Fitting a nanobody to the CI repressor

The site on repressor protein CI from Enterobacterales poses a mixed chemical problem. Oily side chains lie close to charged ones, and much of the surface is loop, where backbone groups can be left open to water. A binder has to cover the oily parts while finding partners for any polar groups it buries.

Target sequence: MKKLSERLNHAMIEMGVSSQSELARRSGVQQSIISKILSGKNETSKFSGKLASALGISADWLINGVGSMLGSNGKELNKIDASLQVDVWDESGKTGDVVLWMEQLPKHFRAYIMKKSSGVAEAPAGAIVVVDPTAKPGNGELIVTKIHNEISTYRFLEGGNGLGFLEVDDSRIPLSEITDPSCILGVAEQIFVRKLRK

Starting design, a 122-residue nanobody: QVQLQESGGGLVQAGGSLRLSCAVSGSTFPWLTMGWYRQAPGKQREFVASIAGNGYTSYRDSVKGRFTISRDNAKNTVYLQMNSLKPEDTAVYYCNAVDRSSRSGRESEDYWGQGTQVTVSS

Predicted starting complex, target first:
Amino acid sequence: MKKLSERLNHAMIEMGVSSQSELARRSGVQQSIISKILSGKNETSKFSGKLASALGISADWLINGVGSMLGSNGKELNKIDASLQVDVWDESGKTGDVVLWMEQLPKHFRAYIMKKSSGVAEAPAGAIVVVDPTAKPGNGELIVTKIHNEISTYRFLEGGNGLGFLEVDDSRIPLSEITDPSCILGVAEQIFVRKLRK
Amino acid sequence: QVQLQESGGGLVQAGGSLRLSCAVSGSTFPWLTMGWYRQAPGKQREFVASIAGNGYTSYRDSVKGRFTISRDNAKNTVYLQMNSLKPEDTAVYYCNAVDRSSRSGRESEDYWGQGTQVTVSS
Repeated sequence: MKKLSERLNHAMIEMGVSSQSELARRSGVQQSIISKILSGKNETSKFSGKLASALGISADWLINGVGSMLGSNGKELNKIDASLQVDVWDESGKTGDVVLWMEQLPKHFRAYIMKKSSGVAEAPAGAIVVVDPTAKPGNGELIVTKIHNEISTYRFLEGGNGLGFLEVDDSRIPLSEITDPSCILGVAEQIFVRKLRK
Repeated sequence: QVQLQESGGGLVQAGGSLRLSCAVSGSTFPWLTMGWYRQAPGKQREFVASIAGNGYTSYRDSVKGRFTISRDNAKNTVYLQMNSLKPEDTAVYYCNAVDRSSRSGRESEDYWGQGTQVTVSS
């Protein structure tokens, strides 16, 4: 979730406070301000501390999308935190590590972290690529692969009666024909890239 | 047109094993999600196992550890190895093929075989 409006809406649903008037009552923030934040007309962080406190969530997560929505408080917070976890996989399989996602995703989804740049701009080094391992790739969609024990991301291209091709952004690199569909670990559903330099 | 033909059903004693096969024609088999469903008399059809084109598998809890789904893309065939069979596994077993390419949902074209009877005697 890239916007304050999206994070606030998500948090209201997950914390069981779907009424704007009830959030206003709990937080002391005027309902008209909450409405403007939810519609995207107000991006200010001025009220986010009060809203986060009223929802029992992390202010840093609400304001900046950083860290966990719930922090590390209590049994109820742990249950919500677990529902936002996505299992991390690598070239050896399930790692036992998790990443915290900003929304609940289907339980079978898997996260792959790019150890180096993949050759597509959408998935640079450090990118977290969340895949659906059950989906059939469509033309032009991004996929995570394991080829020669290396995890990477490619663009999938349909190819006539064959299994299709792998494409990277660099046009000097020819298309690679897919010969074994088991190299496809899943279709990319969401990609998170943190850009730290300004 | 996609066509599915099951085989390998029959009568087996409890604790025994069977291997079901499903041959697929008329489609790009490697991209299909293949599965097995079963229906006992008077009951609704229920999911047993599935295998995606990339080899991702799913199982009904009651068959985990006893049943193994596999595929041979060169032969356009999916298999269900059923071990440690119980009388409650008695049903007609149906092969299923699904094309799951939509990003907005999991709905796609479903194809079904005619079914093969599995009977587990006590």

Numbering runs sequentially along each chain, with no antibody scheme. Every structure and every effect on binding described here is computed rather than measured.

In the starting model, the nanobody uses all three of its binding loops, CDR1, CDR2 and CDR3. Each trial makes substitutions in the parent, meaning the best design so far, and is judged against it. Substituted residues always belong to the binder.

Q: Should I expect Asn54 to Phe, with Arg103 to Asn, to boost binding?

A: No, expect a steep decline. In the parent, Asn54 in CDR2 hydrogen bonds to the backbone of target Pro133 and Ile184, and Arg103 in CDR3 forms a salt bridge with target Glu141. A phenyl ring cannot make those hydrogen bonds, and asparagine has no charge. The variant has no reliable bound structure, and either loss could be responsible.

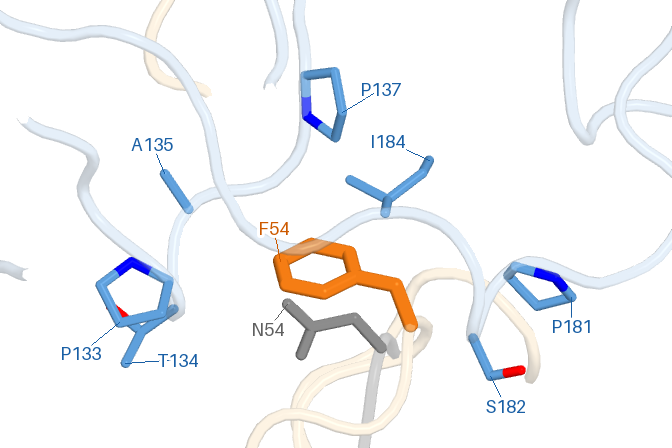
Asn54 to Phe near target Pro133 and Ile184, with the old side chain gray, the new one orange and target residues blue. The close-ups each come from a single predicted structure, whose polar contacts are dashed; the text counts only contacts that most of the models share.

Q: If Ala52 to Asp, Gly53 to Ala and Ser104 to Gly went into the binder, would the modelled complex be more or less stable?

A: Much less stable, with no dependable placement on the target. In the parent's CDR2, Ala52 grazes target Thr134 and Gly53 grazes target Pro181, while Ser104 in CDR3 has no lasting contact. Aspartate may force a charge into a tight space, though this trial cannot separate the three changes.

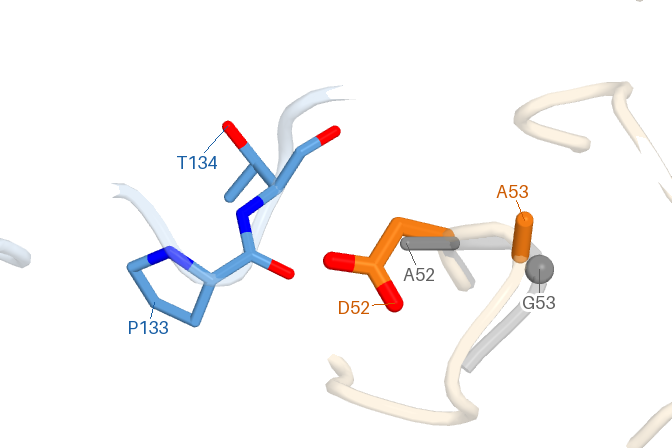
Ala52 to Asp and Gly53 to Ala, overlaid on the parent's pose near target Pro133 and Thr134.

Q: Are Asn54 to His and Arg106 to Lys predicted to compromise binding relative to the parent?

A: Yes, severely, and the binding arrangement becomes uncertain. Arg106 in CDR3 has no regular target partner, and lysine keeps its charge, so suspicion falls on position 54. Histidine can hydrogen bond, but its ring probably cannot meet the target backbone as the smaller amide does.

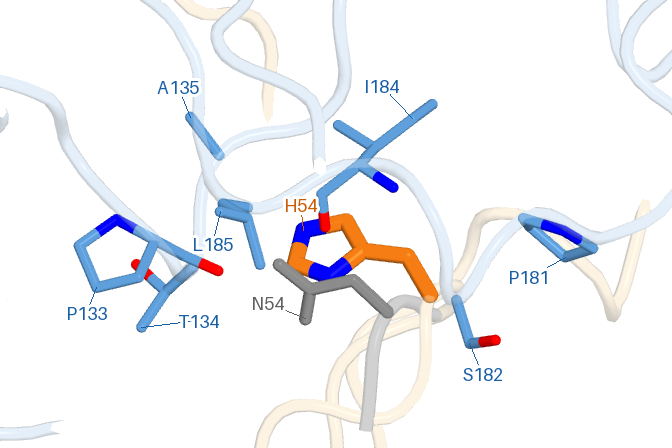
Asn54 to His beside target Pro133, Ile184 and Leu185.

Q: Should I expect Asn54 to Gln and Tyr56 to Gln to strengthen binding?

A: No, expect a large drop, with no trustworthy complex. Glutamine keeps the amide at 54 but extends it by a carbon, perhaps overshooting its backbone partners. At 56, also in CDR2, it removes an aromatic ring that rests against target Arg110, Pro133 and Thr134.

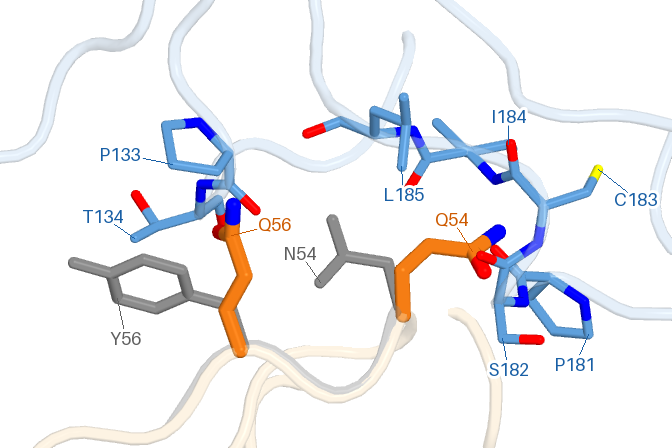
Asn54 to Gln and Tyr56 to Gln, overlaid on the parent's pose near target Pro133, Thr134 and Ile184.

Q: With Asn54 to Leu and Arg103 to Ile, would the predicted complex be more or less stable?

A: Far less stable, and its geometry is unresolved. Leucine is roughly asparagine's shape but offers the target backbone no hydrogen bonds. Isoleucine likewise cannot replace the salt bridge to target Glu141, so two polar interactions are removed together.

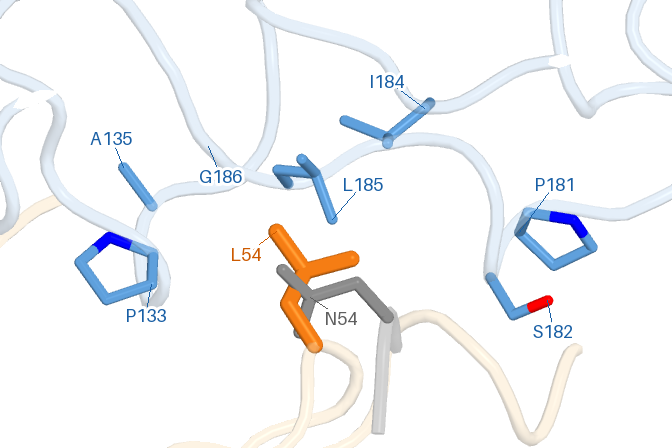
Asn54 to Leu near target Pro133, Ile184 and Leu185.

Q: Do Ala52 to Gly and Asn54 to Thr compromise predicted binding?

A: Yes, heavily, leaving no clear bound position. Threonine is polar, but its short, branched side chain may not bridge target Pro133 and Ile184. Glycine removes the methyl group near target Thr134 and could also loosen CDR2.

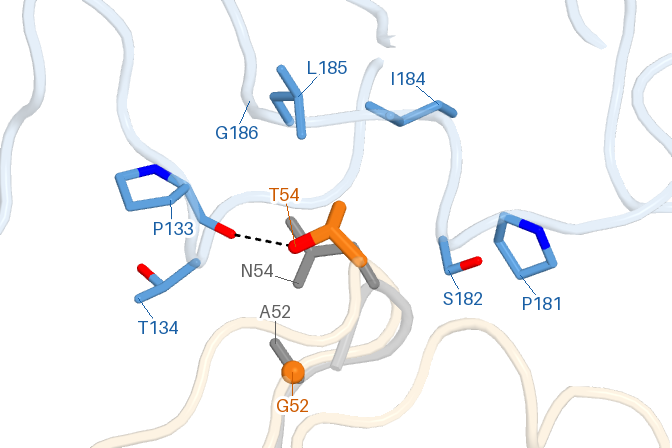
Asn54 to Thr and Ala52 to Gly near target Pro133, Thr134 and Ile184.

Q: Should I expect a boost in binding from Trp31 to Phe and Asn54 to Val?

A: No, expect a sharp decline and no settled complex. Trp31 in CDR1 nestles among target Lys136, Pro137, Phe156, Leu163, Pro181 and Ile184, a largely hydrophobic pocket that phenylalanine would fill less completely. Valine also gives up the hydrogen bonds at 54.

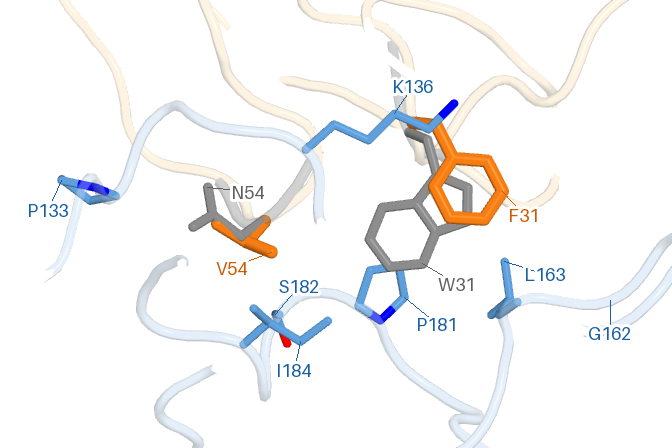
Trp31 to Phe and Asn54 to Val, overlaid on the parent's pose near target Lys136, Leu163 and Ile184.

Q: If Gly53 to Ala, Arg100 to Lys and Ser102 to Pro went in, would the modelled complex be more or less stable?

A: More stable, and this variant becomes the parent. In CDR3, Ser102 has no consistent contact, whereas proline lies against target Gly138 and may stiffen the loop. Arg100's backbone hydrogen bond with target Lys136 gives way to a bond from Lys100 to the backbone of target Thr134. Ala53 brushes target Ser182 as well as Pro181. Any of these could contribute to the gain.

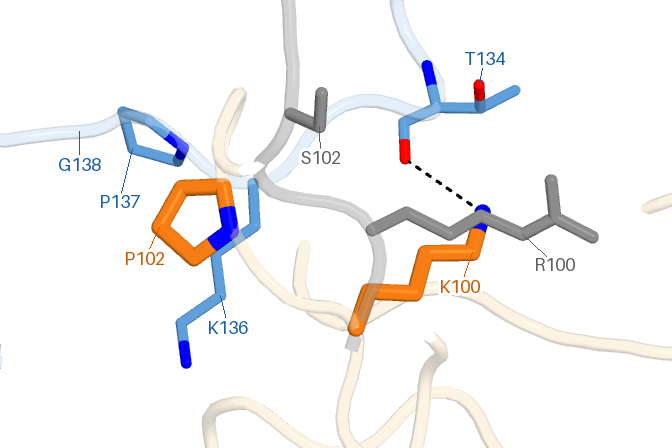
Ser102 to Pro and Arg100 to Lys near target Thr134, Lys136, Pro137 and Gly138.

Q: Are Ser101 to Val and Asp110 to Asn expected to compromise binding?

A: No, they are a predicted improvement, and both are carried forward. Neither CDR3 position holds a contact with the target before or after, but the binder's Pro102 now also meets target Pro137. A shift in loop shape is plausible, although the contacts do not establish the cause.

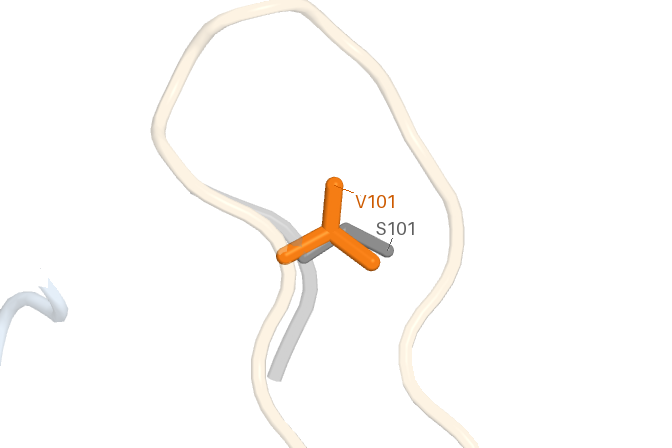
Ser101 to Val, with no target residue close enough to be drawn.

Q: Should I expect Thr28 to Asn, Ala53 to Gly and Pro102 to Ser to boost binding?

A: No, expect a decline, so the parent stays. Ser102 loses proline's contact with target Pro137 and Gly138, which seems the likeliest cause. Gly53 keeps the same light touch on target Pro181 and Ser182. In CDR1, Asn28 skims target Gly162 and Leu163, where threonine has no steady partner.

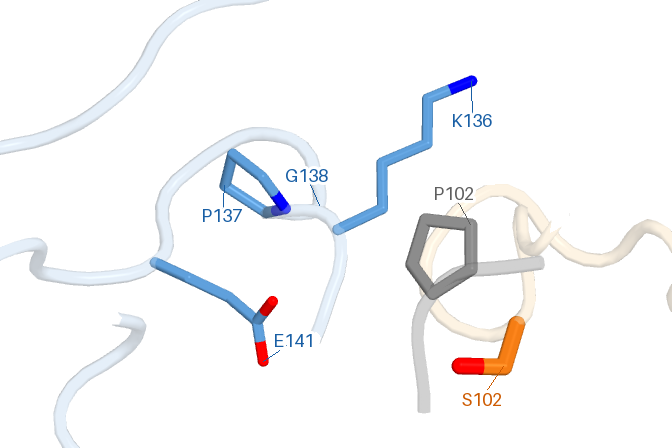
Pro102 to Ser near target Lys136, Pro137 and Gly138.

Q: Would Pro30 to Thr, Val98 to Glu, Ser104 to Gly and Glu109 to Thr make the predicted complex more or less stable?

A: More stable, and all four enter the parent. In CDR1, Pro30 leans on target Leu163, while threonine reaches both Leu163 and Pro181, covering more of the hydrophobic patch. The three CDR3 positions stay out of regular contact, but indirect effects cannot be excluded. With Ala53 and Gly104 now both accepted, Asp52 looks the probable cause of the second trial's result.

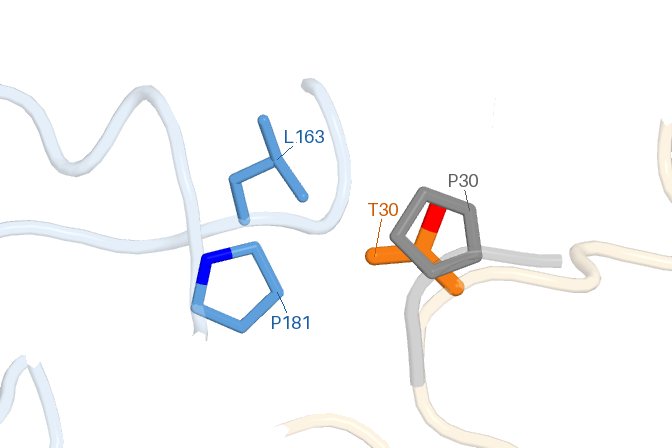
Pro30 to Thr beside target Leu163 and Pro181.

Q: Do Asn54 to Arg, Tyr56 to Trp and Arg103 to Leu compromise modelled binding?

A: Yes, greatly, and no credible complex emerges. The larger CDR2 side chains may crowd the surface around target Pro133 and disrupt the backbone hydrogen bonds. In this parent, Arg103 lies against target Glu141 and hydrogen bonds to the backbone of target Asn139, a bond leucine's side chain cannot supply.

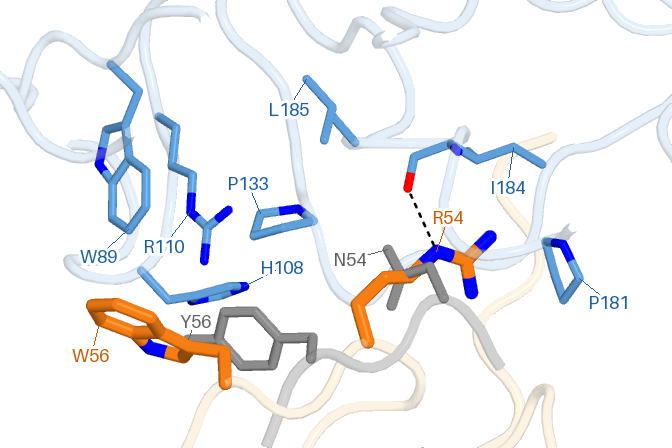
Asn54 to Arg and Tyr56 to Trp near target Arg110, Pro133 and Ile184.

Q: Should I expect tighter binding from Ala53 to Glu, Asn54 to Thr, Tyr56 to Ile and Pro102 to Asn?

A: No, expect a major decline, with the binder's position left in doubt. CDR2 loses its amide and its aromatic ring, and gains a charge close to target Pro181 and Ser182. CDR3 loses the proline that now fits against target Lys136, Pro137 and Gly138. No single change can be blamed.

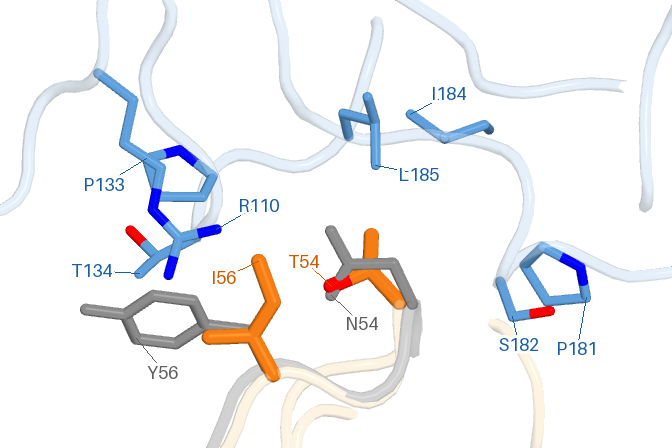
Asn54 to Thr and Tyr56 to Ile, overlaid on the parent's pose near target Arg110, Pro133 and Ile184.

Q: If Trp31 to Asp, Lys100 to Thr and Arg103 to Ser went in, would the computed complex be more or less stable?

A: Much less stable, with no reliable structure. Besides filling its pocket, Trp31 in this parent hydrogen bonds to the backbone of target Gly162. A small, charged aspartate is a poor match for that oily space. Shortening residues 100 and 103 may also cost their bonds to target Thr134 and Asn139.

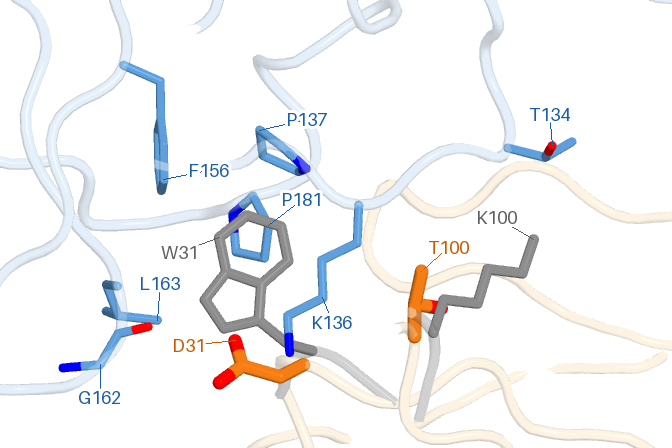
Trp31 to Asp and Lys100 to Thr, overlaid on the parent's pose near target Thr134, Phe156 and Leu163.

Q: Are Ala53 to Arg, Asn54 to Tyr, Tyr56 to Gln and Pro102 to Ala predicted to compromise binding?

A: Yes, drastically, and the binder finds no definite seat. Two bulky residues replace small ones lying close to target Pro181 and Ile184, which probably disturbs the fit of CDR2. The rings that cover target surface at 56 and 102 also disappear.

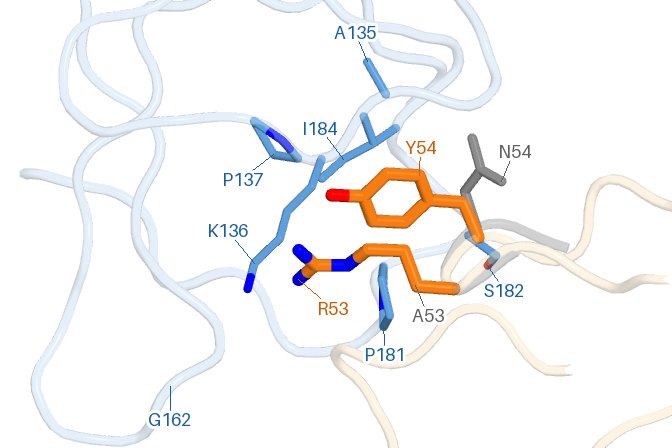
Asn54 to Tyr and Ala53 to Arg, overlaid on the parent's pose near target Pro181, Ser182 and Ile184.

Q: Should I expect Trp31 to His and Ala53 to Ser to boost binding?

A: No, expect a steep fall and an uncertain complex. Histidine keeps a ring NH but offers much less hydrophobic surface to target Phe156 and Leu163. Serine is a modest change at a lightly touching position, so the loss of tryptophan is the likelier explanation.

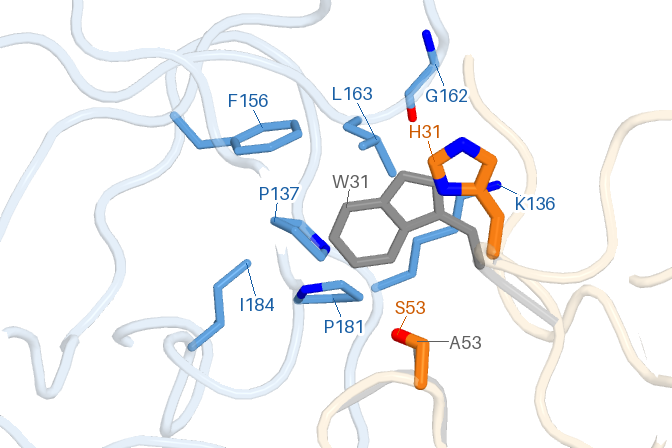
Trp31 to His and Ala53 to Ser, overlaid on the parent's pose near target Phe156, Leu163 and Pro181.

Q: With Trp31 to Phe and Arg103 to Thr, would the modelled complex be more or less stable?

A: Far less stable, again without a dependable structure. Phenylalanine is hydrophobic but smaller, and has no NH to offer target Gly162. Threonine probably falls short of target Asn139 and Glu141, so both changes may matter.

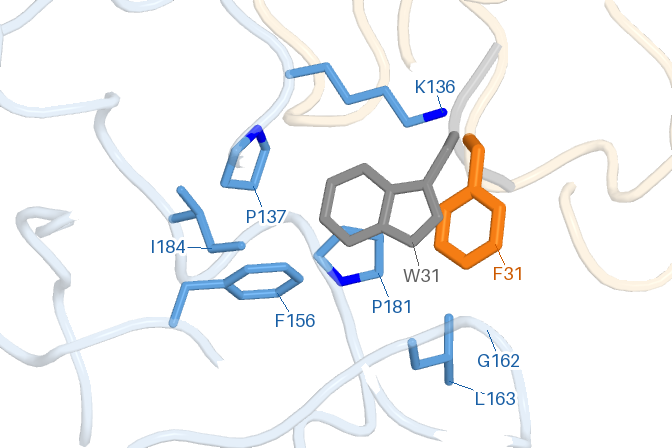
Trp31 to Phe, overlaid on the parent's pose near target Phe156, Gly162 and Leu163.

The best design comes from the eleventh trial. It has a confidently modelled interface and is predicted to bind far better than the start. It carries Pro30 to Thr, Gly53 to Ala, Val98 to Glu, Arg100 to Lys, Ser101 to Val, Ser102 to Pro, Ser104 to Gly, Glu109 to Thr and Asp110 to Asn.

Final sequence: QVQLQESGGGLVQAGGSLRLSCAVSGSTFTWLTMGWYRQAPGKQREFVASIAANGYTSYRDSVKGRFTISRDNAKNTVYLQMNSLKPEDTAVYYCNAEDKVPRGGRESTNYWGQGTQVTVSS

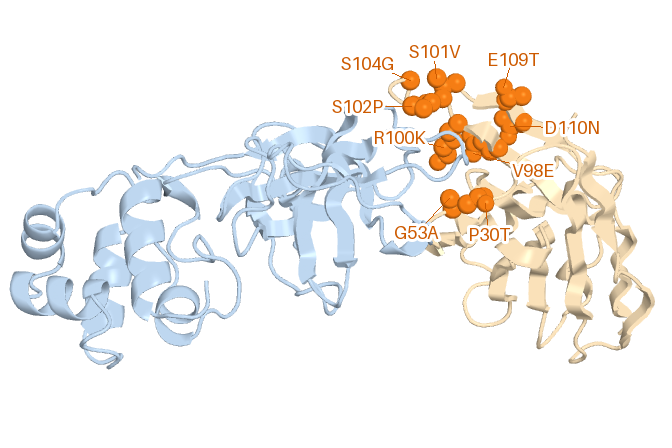
The whole final complex, with the target pale blue, the binder pale orange and side chains that differ from the start as orange spheres.

The predictions favor a binder with a large aromatic side chain, Trp31, in the target's hydrophobic pocket, and a short amide, Asn54, bonding to the backbone of target Pro133 and Ile184. Every variant replacing either fares far worse, although neither is ever changed alone. Beside them, Thr30 covers target Leu163 and Pro181, and Tyr56 lays its ring against target Arg110, Pro133 and Thr134.

In CDR3, the favored design has a rigid Pro102 against target residues 136 to 138, an acidic Asp99 paired with target Lys136, and long, basic Lys100 and Arg103 bonding to the target backbone. Asp99 goes untested, and the others change only alongside further substitutions. The predictions argue against shrinking residue 31, altering the length or polarity of residue 54, or putting bulk or charge at 52 and 53. The gains come from changes around this core, mostly in CDR3.